Designing a nanobody against a Microbulbifer thioesterase

The starting design is a nanobody (VHH) that lies across a strand and two helices of its target, a thioesterase from Microbulbifer. All structures and binding changes here come from a computational model's assessment of predicted interfaces, and none is measured.

Target: MSEAPRNLLHQETLAVRWGDMDAFGHINNATYFTYFEQCRCSWLASIYSSGALSSNQGGGPVLLNASANFHLPLVFPASITVSMYGGIPGRSSFNSYYEIRDKDNTDKLYTTGEAKIVWVGQQAGKSMPIPDDIRALLPTA

Starting nanobody: QVQLVESGGGLVQAGGSLRLSCAASGFTVEEHIMYWYRQAPGKEREWVAAIAPYPGSAEYADSVKGRFTISRDNAKNTVYLQMNSLKPEDTAVYYCYVSVNGRYWGQGTQVTVSA

Modelled complex:
């Protein structure tokens, strides 16, 4: 079975930090979500003209959930590449997908992850449609 | 200022080949994900291919995988889309895209594949 379509949205390279490791000597599982978040925020900054997360257009993206599969332990020191993908959007949401690979050996896949992203308006708890110019970057059904 | 200029489109018979070019200015293509999208008449714009800045890996939509190849020439600051085994379903305006402190599209180049 083929996987659902997804588009590469962003890629970010970073060096892991000594302080990211847990007492067992590997990058803490929770820390991987901060790598996903950094890549996601860098993507958002790249698509807005302000160079940072731009002003709220009456709303913005929020994370609904996130999960990860840990394939290989990651240990300081290392440089990694985080790749973010977007899936077919609904009205207000899309699934994002993440891969964390070794920068110098791309066959070395440390972690895969996913997170559902929902556009939420200025009123708390109300979703809004994904902006058309963002939707245009995502795959079609 | 960021600009993208596509060229290389045209009319070709099914089974033929074309190479599209996207000349970029105002940023360095090597440092950003560069994309090709296409839009057929009356349809939504769809992603075709992307090339990542490191290590230069390429990704493709399922509909073009094995037939199209994205590449770049960093010295010329140019991205290419080599399109082989063209089908009538590939008929569309093809666009180059980048996000570099904003979203930027080229003007597009028409590709028409006759049966």
């Amino acid at each position: 079975m083929s996987e659902a379509p997804r588009n590469l949205l962003h890629q970010e390279t970073l060096a892991v930090r000594w302080g990211d490791m847990d007492a067992f000597g590997h990058i803490n599982n929770a820390t991987y979500f901060t790598y996903f978040e950094q890549c996601r925020c860098s993507w958002l900054a790249s698509i807005y003209s302000s160079g940072a997360l731009s002003s709220n257009q009456g709303g913005g993206p929020v994370l609904l959930n996130a999960s990860a599969n840990f394939h290989l332990p990651l240990v300081f020191p290392a440089s990694i590449t985080v790749s973010m993908y977007g899936g077919i959007p609904g009205r207000s949401s899309f699934n994002s997908y993440y891969e964390i690979r070794d920068k110098d050996n791309t066959d070395k896949l440390y972690t895969t992850g996913e997170a559902k992203i929902v556009w939420v308006g200025q009123q708390a708890g109300k979703s809004m449609p994904i902006p058309d110019d963002i939707r245009a970057l995502l795959p079609t059904a | 200022q960021v600009q993208l200029v596509e060229s290389g489109g045209g009319l070709v018979q099914a089974g033929g080949s074309l190479r599209l070019s996207c000349a970029a200015s105002g940023f360095t293509v090597e440092e950003h994900i560069m994309y090709w999208y296409r839009q057929a008449p009356g349809k939504e714009r769809e992603w075709v291919a992307a090339i990542a800045p490191y290590p230069g890996s390429a990704e493709y939509a399922d509909s073009v995988k094995g037939r199209f190849t994205i590449s770049r020439d960093n010295a010329k600051n140019t991205v290419y889309l080599q399109m082989n085994s063209l089908k009538p379903e590939d008929t569309a305006v093809y666009y180059c895209y980048v996000s570099v402190n904003g979203r930027y599209w080229g003007q597009g180049t028409q590709v028409t594949v006759s049966a």

Residues are numbered sequentially along each chain, not by an antibody scheme. The binder's CDR1 meets the target strand at L8 to H10, while CDR2 reaches target Y85, K103 and T106. CDR3 wraps the end of a helix at target S46 and I47. Binder Y37, Y97 and W105 gather around target L137 on another helix. Each round makes replacements in the incumbent, the best design so far.

1. Are N101R and R103M together predicted to gain or lose affinity? In CDR3, N101 shares a backbone hydrogen bond with target S46 and touches S49, while R103 contacts target I47 and forms a salt bridge with D133. The pair is predicted to gain affinity and becomes the incumbent. R101 keeps the backbone bond and adds a hydrogen bond to target S50. M103 gives up the salt bridge but lies against target I47, D133 and L137. Methionine plausibly suits this largely nonpolar patch, though either replacement could account for the gain.

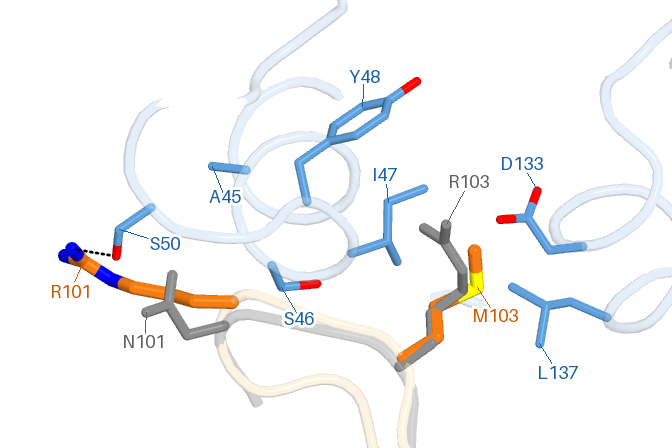
N101R and R103M near target S46, I47, S50, D133 and L137, with old side chains gray, new ones orange and target residues blue. Here and below, any dashes link polar atoms that lie close in one sampled model; only those that persist from model to model count as bonds in the text.

2. Is a variant with I33F and S99N predicted to be the better binder? I33 in CDR1 rests on target L8, H10 and Q11, and S99 in CDR3 hydrogen-bonds to target S46 and touches I47. No, it is predicted to be far worse, and the model cannot place it reliably. Both new side chains are larger, so crowding at either site is possible.

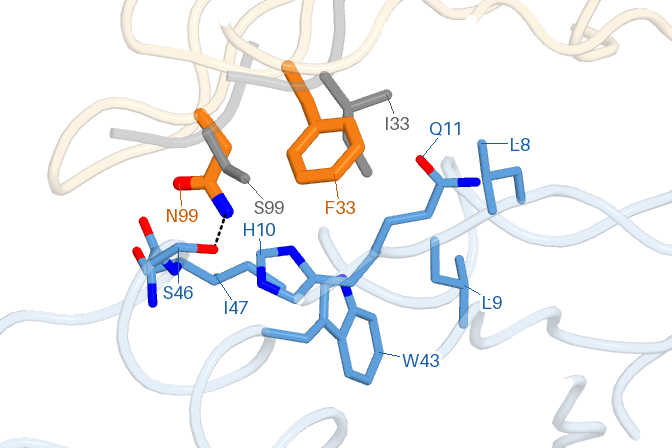
I33F and S99N beside target L8, H10, Q11, S46 and I47.

3. Would ordering S99G be expected to give a better binder? It removes the serine side chain that meets target S46 and I47. No, a much worse binder is expected. G99 only grazes S46, and the hydrogen bond is gone. This single replacement suggests that the small hydroxyl is an important anchor, although glycine may also loosen the loop.

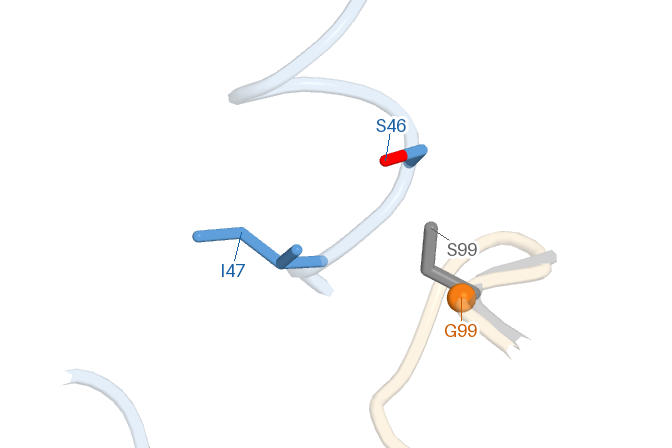
S99G beside target S46 and I47.

4. Do P55G and M103Q raise or lower predicted affinity? P55 in CDR2 brushes target Q11 and T106, and M103 lies on target I47, D133 and L137. They lower it sharply. G55 makes no lasting contact, while Q103 gains a hydrogen bond to the D133 backbone but loses L137. Reduced nonpolar packing or a floppier CDR2 could be responsible.

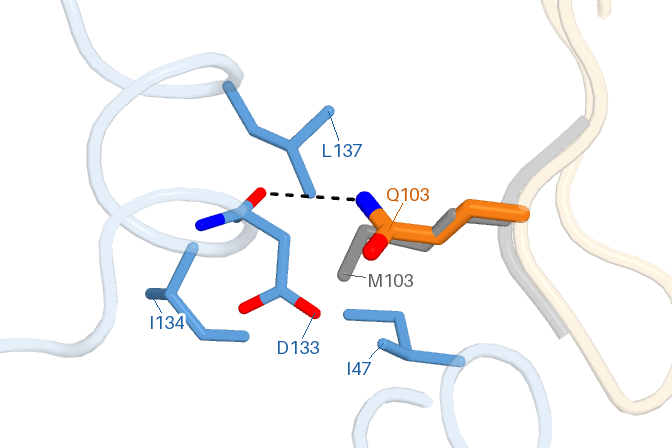
M103Q among target I47, D133, I134 and L137.

5. Does the model prefer a variant with V100L and R101G? Both CDR3 residues make backbone hydrogen bonds with target S46, and R101 also bonds to S50. No, it predicts weaker binding. The backbone bonds survive, but the S50 bond disappears. That loss, glycine's flexibility or leucine's extra bulk may explain the decline.

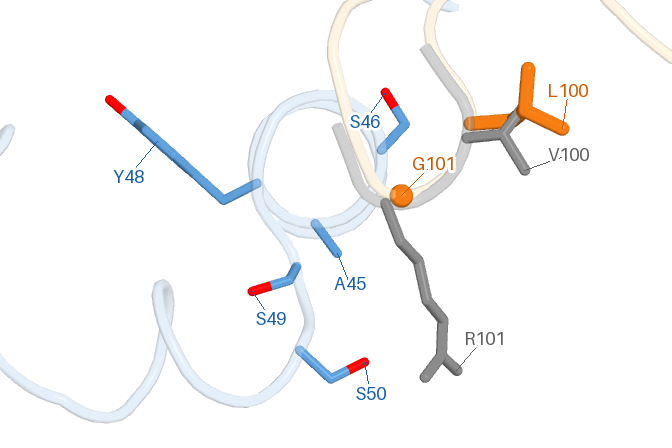
R101G and V100L near target S46, S49 and S50.

6. Would A52V be expected to improve on the incumbent? A52 in CDR2 only just reaches target Q11. Yes, a better binder is expected, and it becomes the incumbent. V52 sits properly against Q11, so its two additional methyl groups probably fill a small gap beside the strand.

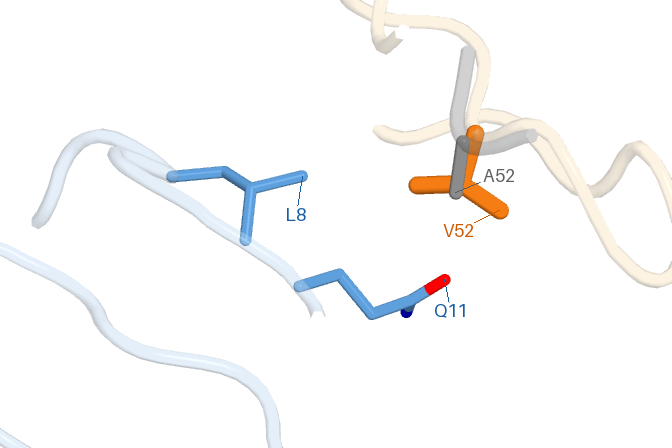
A52V beside target L8 and Q11.

7. What happens to predicted affinity with P53V and E59V? In CDR2, P53 has no persistent target contact, while E59 touches and hydrogen-bonds to target Y85. It rises, and both replacements are carried forward. V53 remains clear of the target, and V59 leaves Y85 for target L8. Binder W47 also picks up L8 as I33 lets go of it. A nonpolar cluster around that leucine is a plausible cause, but an effect of V53 on loop shape cannot be excluded.

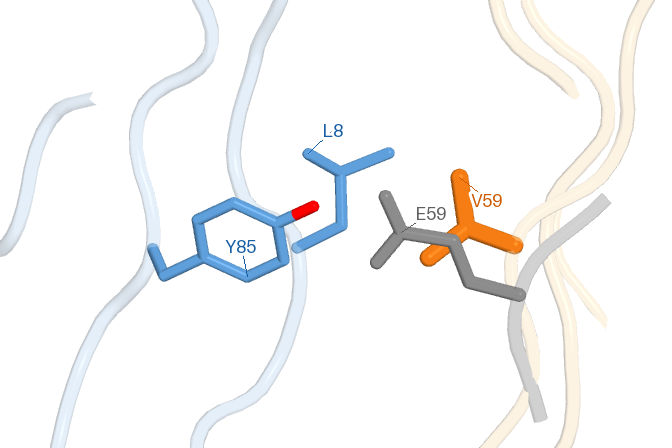
E59V with target L8 and Y85.

8. Is R101N predicted to make the better binder? In the incumbent, R101's only steady contact is its backbone hydrogen bond with target S46. No, it is predicted to be far worse, with no dependable binding position. Arginine evidently matters in this design, but the contacts do not explain why, since asparagine made the same bond in the starting design.

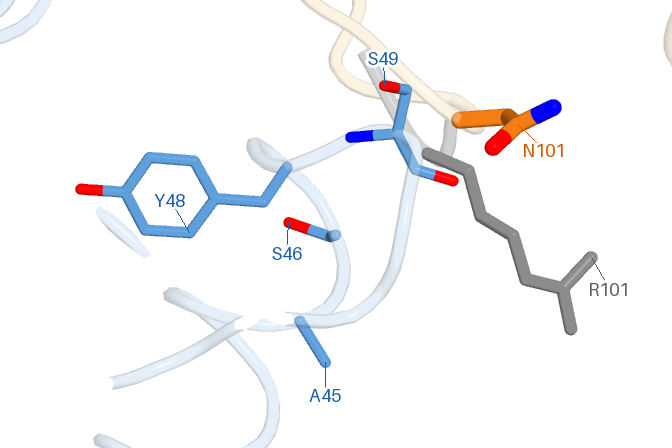
R101N laid onto the incumbent's pose, near target A45, S46, Y48 and S49.

9. Would ordering Y35R with V100I be expected to yield a stronger binder? Y35 in CDR1 hydrogen-bonds to the backbone of target L9, and V100 now just skims target S46. No, a much weaker one is expected, and its placement is uncertain. Trading an aromatic ring for a flexible, charged side chain beside the target's leucines seems costly, though I100 may contribute.

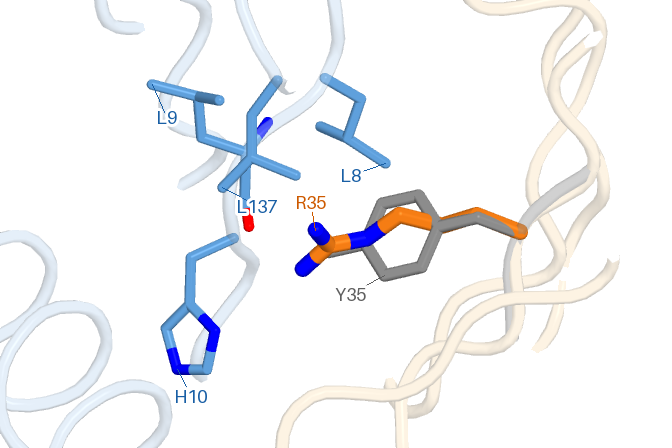
Y35R laid onto the incumbent's pose, near target L8, L9, H10 and L137.

10. Are Y97F and S99R predicted to strengthen or weaken binding? Y97 in CDR3 leans on target L137, and S99 contacts target S46 and I47. They are predicted to weaken it greatly, and the nanobody docks differently. F97 now touches target D133, while R99 meets I47 and Y48 and forms a salt bridge with D133. Arginine probably cannot fit where serine sat, and the new charge pair does not rescue the design. The effect of losing the tyrosine hydroxyl is not separable.

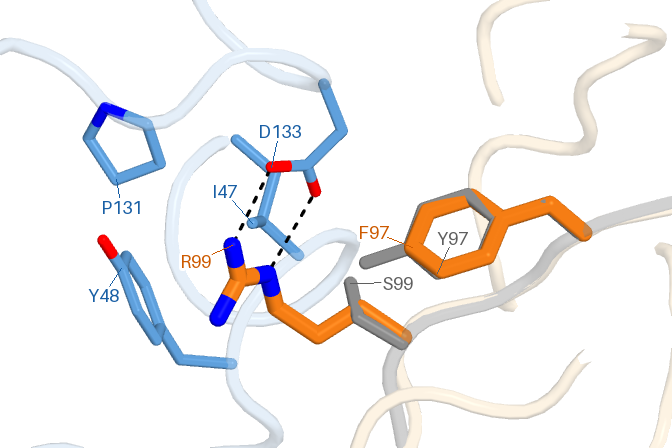
S99R and Y97F, with the old binder laid onto the new pose, near target I47, Y48 and D133.

11. Does a variant with Y35P and A50V come out ahead in the prediction? Y35 bonds to the backbone of target L9, and A50 in CDR2 lightly touches target L8. No, it falls far behind, and the model finds no convincing arrangement. Like arginine, proline lacks tyrosine's ring and hydroxyl, and it may also distort the binder's strand. V50 could add crowding.

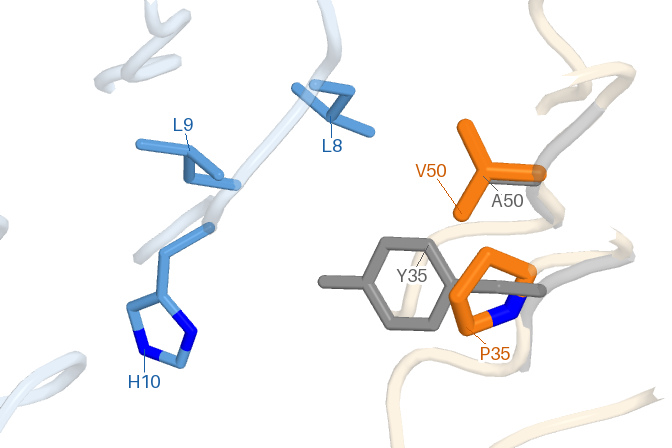
Y35P and A50V laid onto the incumbent's pose, near target L8, L9 and H10.

12. Would V52A with R101N be expected to bind better? V52 rests against target Q11, and R101 holds the backbone bond to target S46. No, it is expected to bind far worse. The nanobody shifts, A52 loses touch with the target, and N101 ends up at target Q11, T13 and T81. Binder E44, W47 and Y54 lose their respective contacts with target T140, L8 and D104. Rounds 6 and 8 each favor the residue removed here, so both replacements probably hurt.

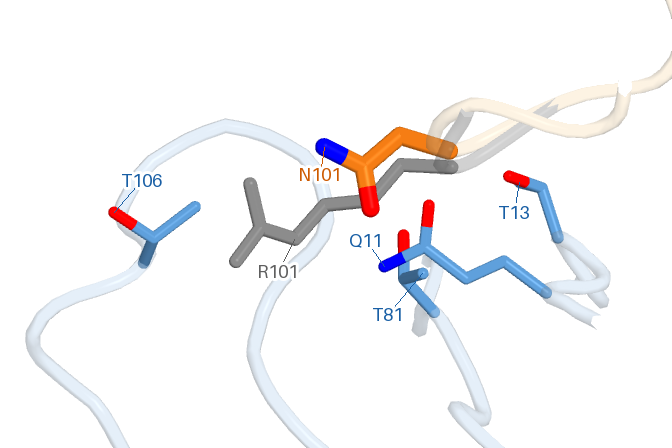
R101N, with the old binder laid onto the new pose, near target Q11, T13, T81 and T106.

13. Does R101Y gain or lose predicted affinity? It puts an aromatic ring on the residue whose backbone bonds to target S46. It loses a great deal. The pose moves, and Y101 finds no stable partner on the target. Size alone does not appear to substitute for arginine, whose charge or flexible reach may be what counts.

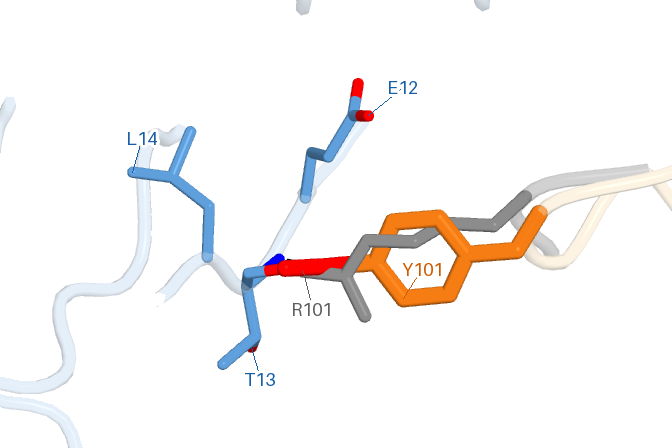
R101Y, with the old binder laid onto the new pose, near target E12, T13 and L14.

14. Is V52L predicted to be the better binder? It lengthens the side chain that sits against target Q11. No, it is predicted to be far worse, and the model cannot settle on a complex. The space seems narrowly sized, with alanine underfilling it and leucine too long or wrongly branched.

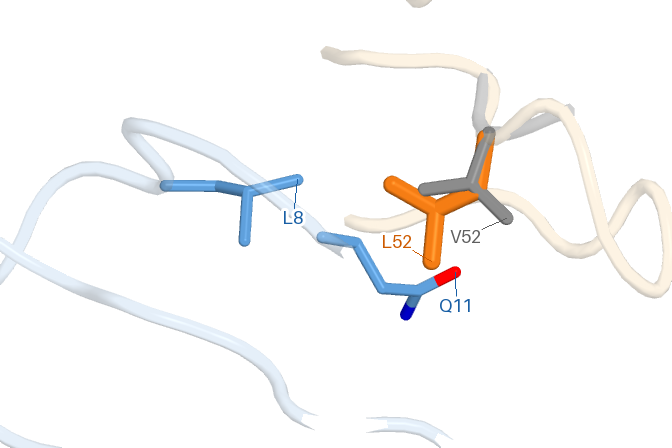
V52L laid onto the incumbent's pose, near target L8 and Q11.

15. Would ordering G102T be expected to give a better binder? G102 in CDR3 makes a backbone hydrogen bond with target S46. No, a much worse binder is expected. The nanobody slides, and T102 loses S46 and makes only glancing contact with target Q11. The turn probably needs glycine's small size or backbone freedom.

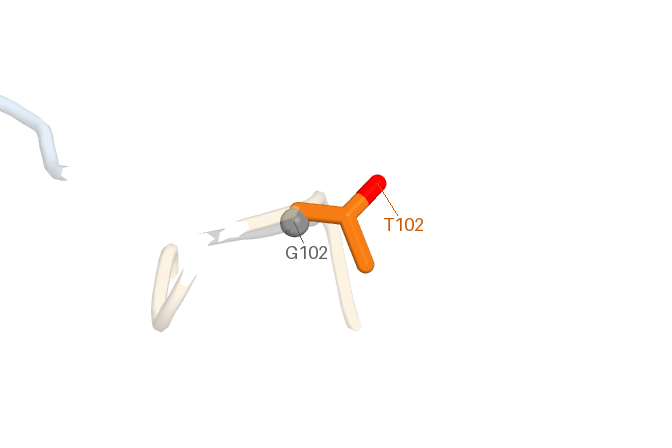
G102T, with the old binder laid onto the new pose and no target residue close enough to be drawn.

The best design overall comes from round 7 and carries A52V, P53V, E59V, N101R and R103M. It is predicted to bind far better than the starting design, with a confidently modelled interface.

Final nanobody: QVQLVESGGGLVQAGGSLRLSCAASGFTVEEHIMYWYRQAPGKEREWVAAIVVYPGSAVYADSVKGRFTISRDNAKNTVYLQMNSLKPEDTAVYYCYVSVRGMYWGQGTQVTVSA

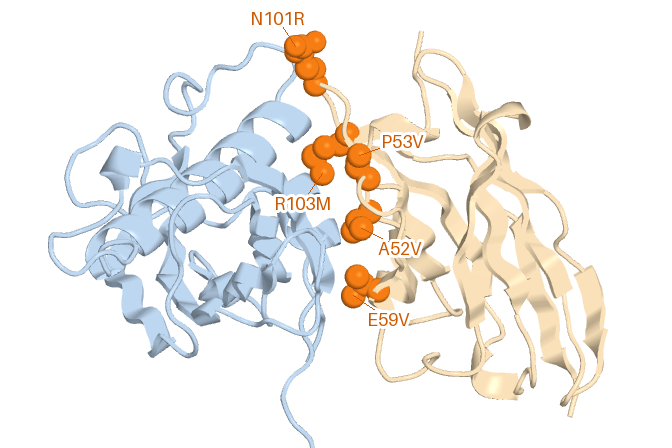
The whole final complex, with the target pale blue, the binder pale orange and side chains that differ from the start as orange spheres.

At the helix end around target S46, the predictions favor a close-fitting CDR3: a small hydroxyl at binder position 99, arginine at 101 and glycine at 102, the last two bonding through their backbones. Along the target strand, they favor valine at 52 against Q11. The best design also keeps Y35 bonded to the L9 backbone and covers L8 with W47 and V59. At target I47 and L137, it supplies nonpolar and aromatic surface through M103, Y37, Y97 and W105. The support for Y35, V59 and M103 comes only from paired replacements.

The predictions argue against enlarging the side chains at binder positions 52, 99 and 102, removing the hydroxyl at 99, or exchanging R101 or Y35 for the alternatives tried. They favor snug packing and preserved hydrogen bonds around target S46 over a salt bridge to D133.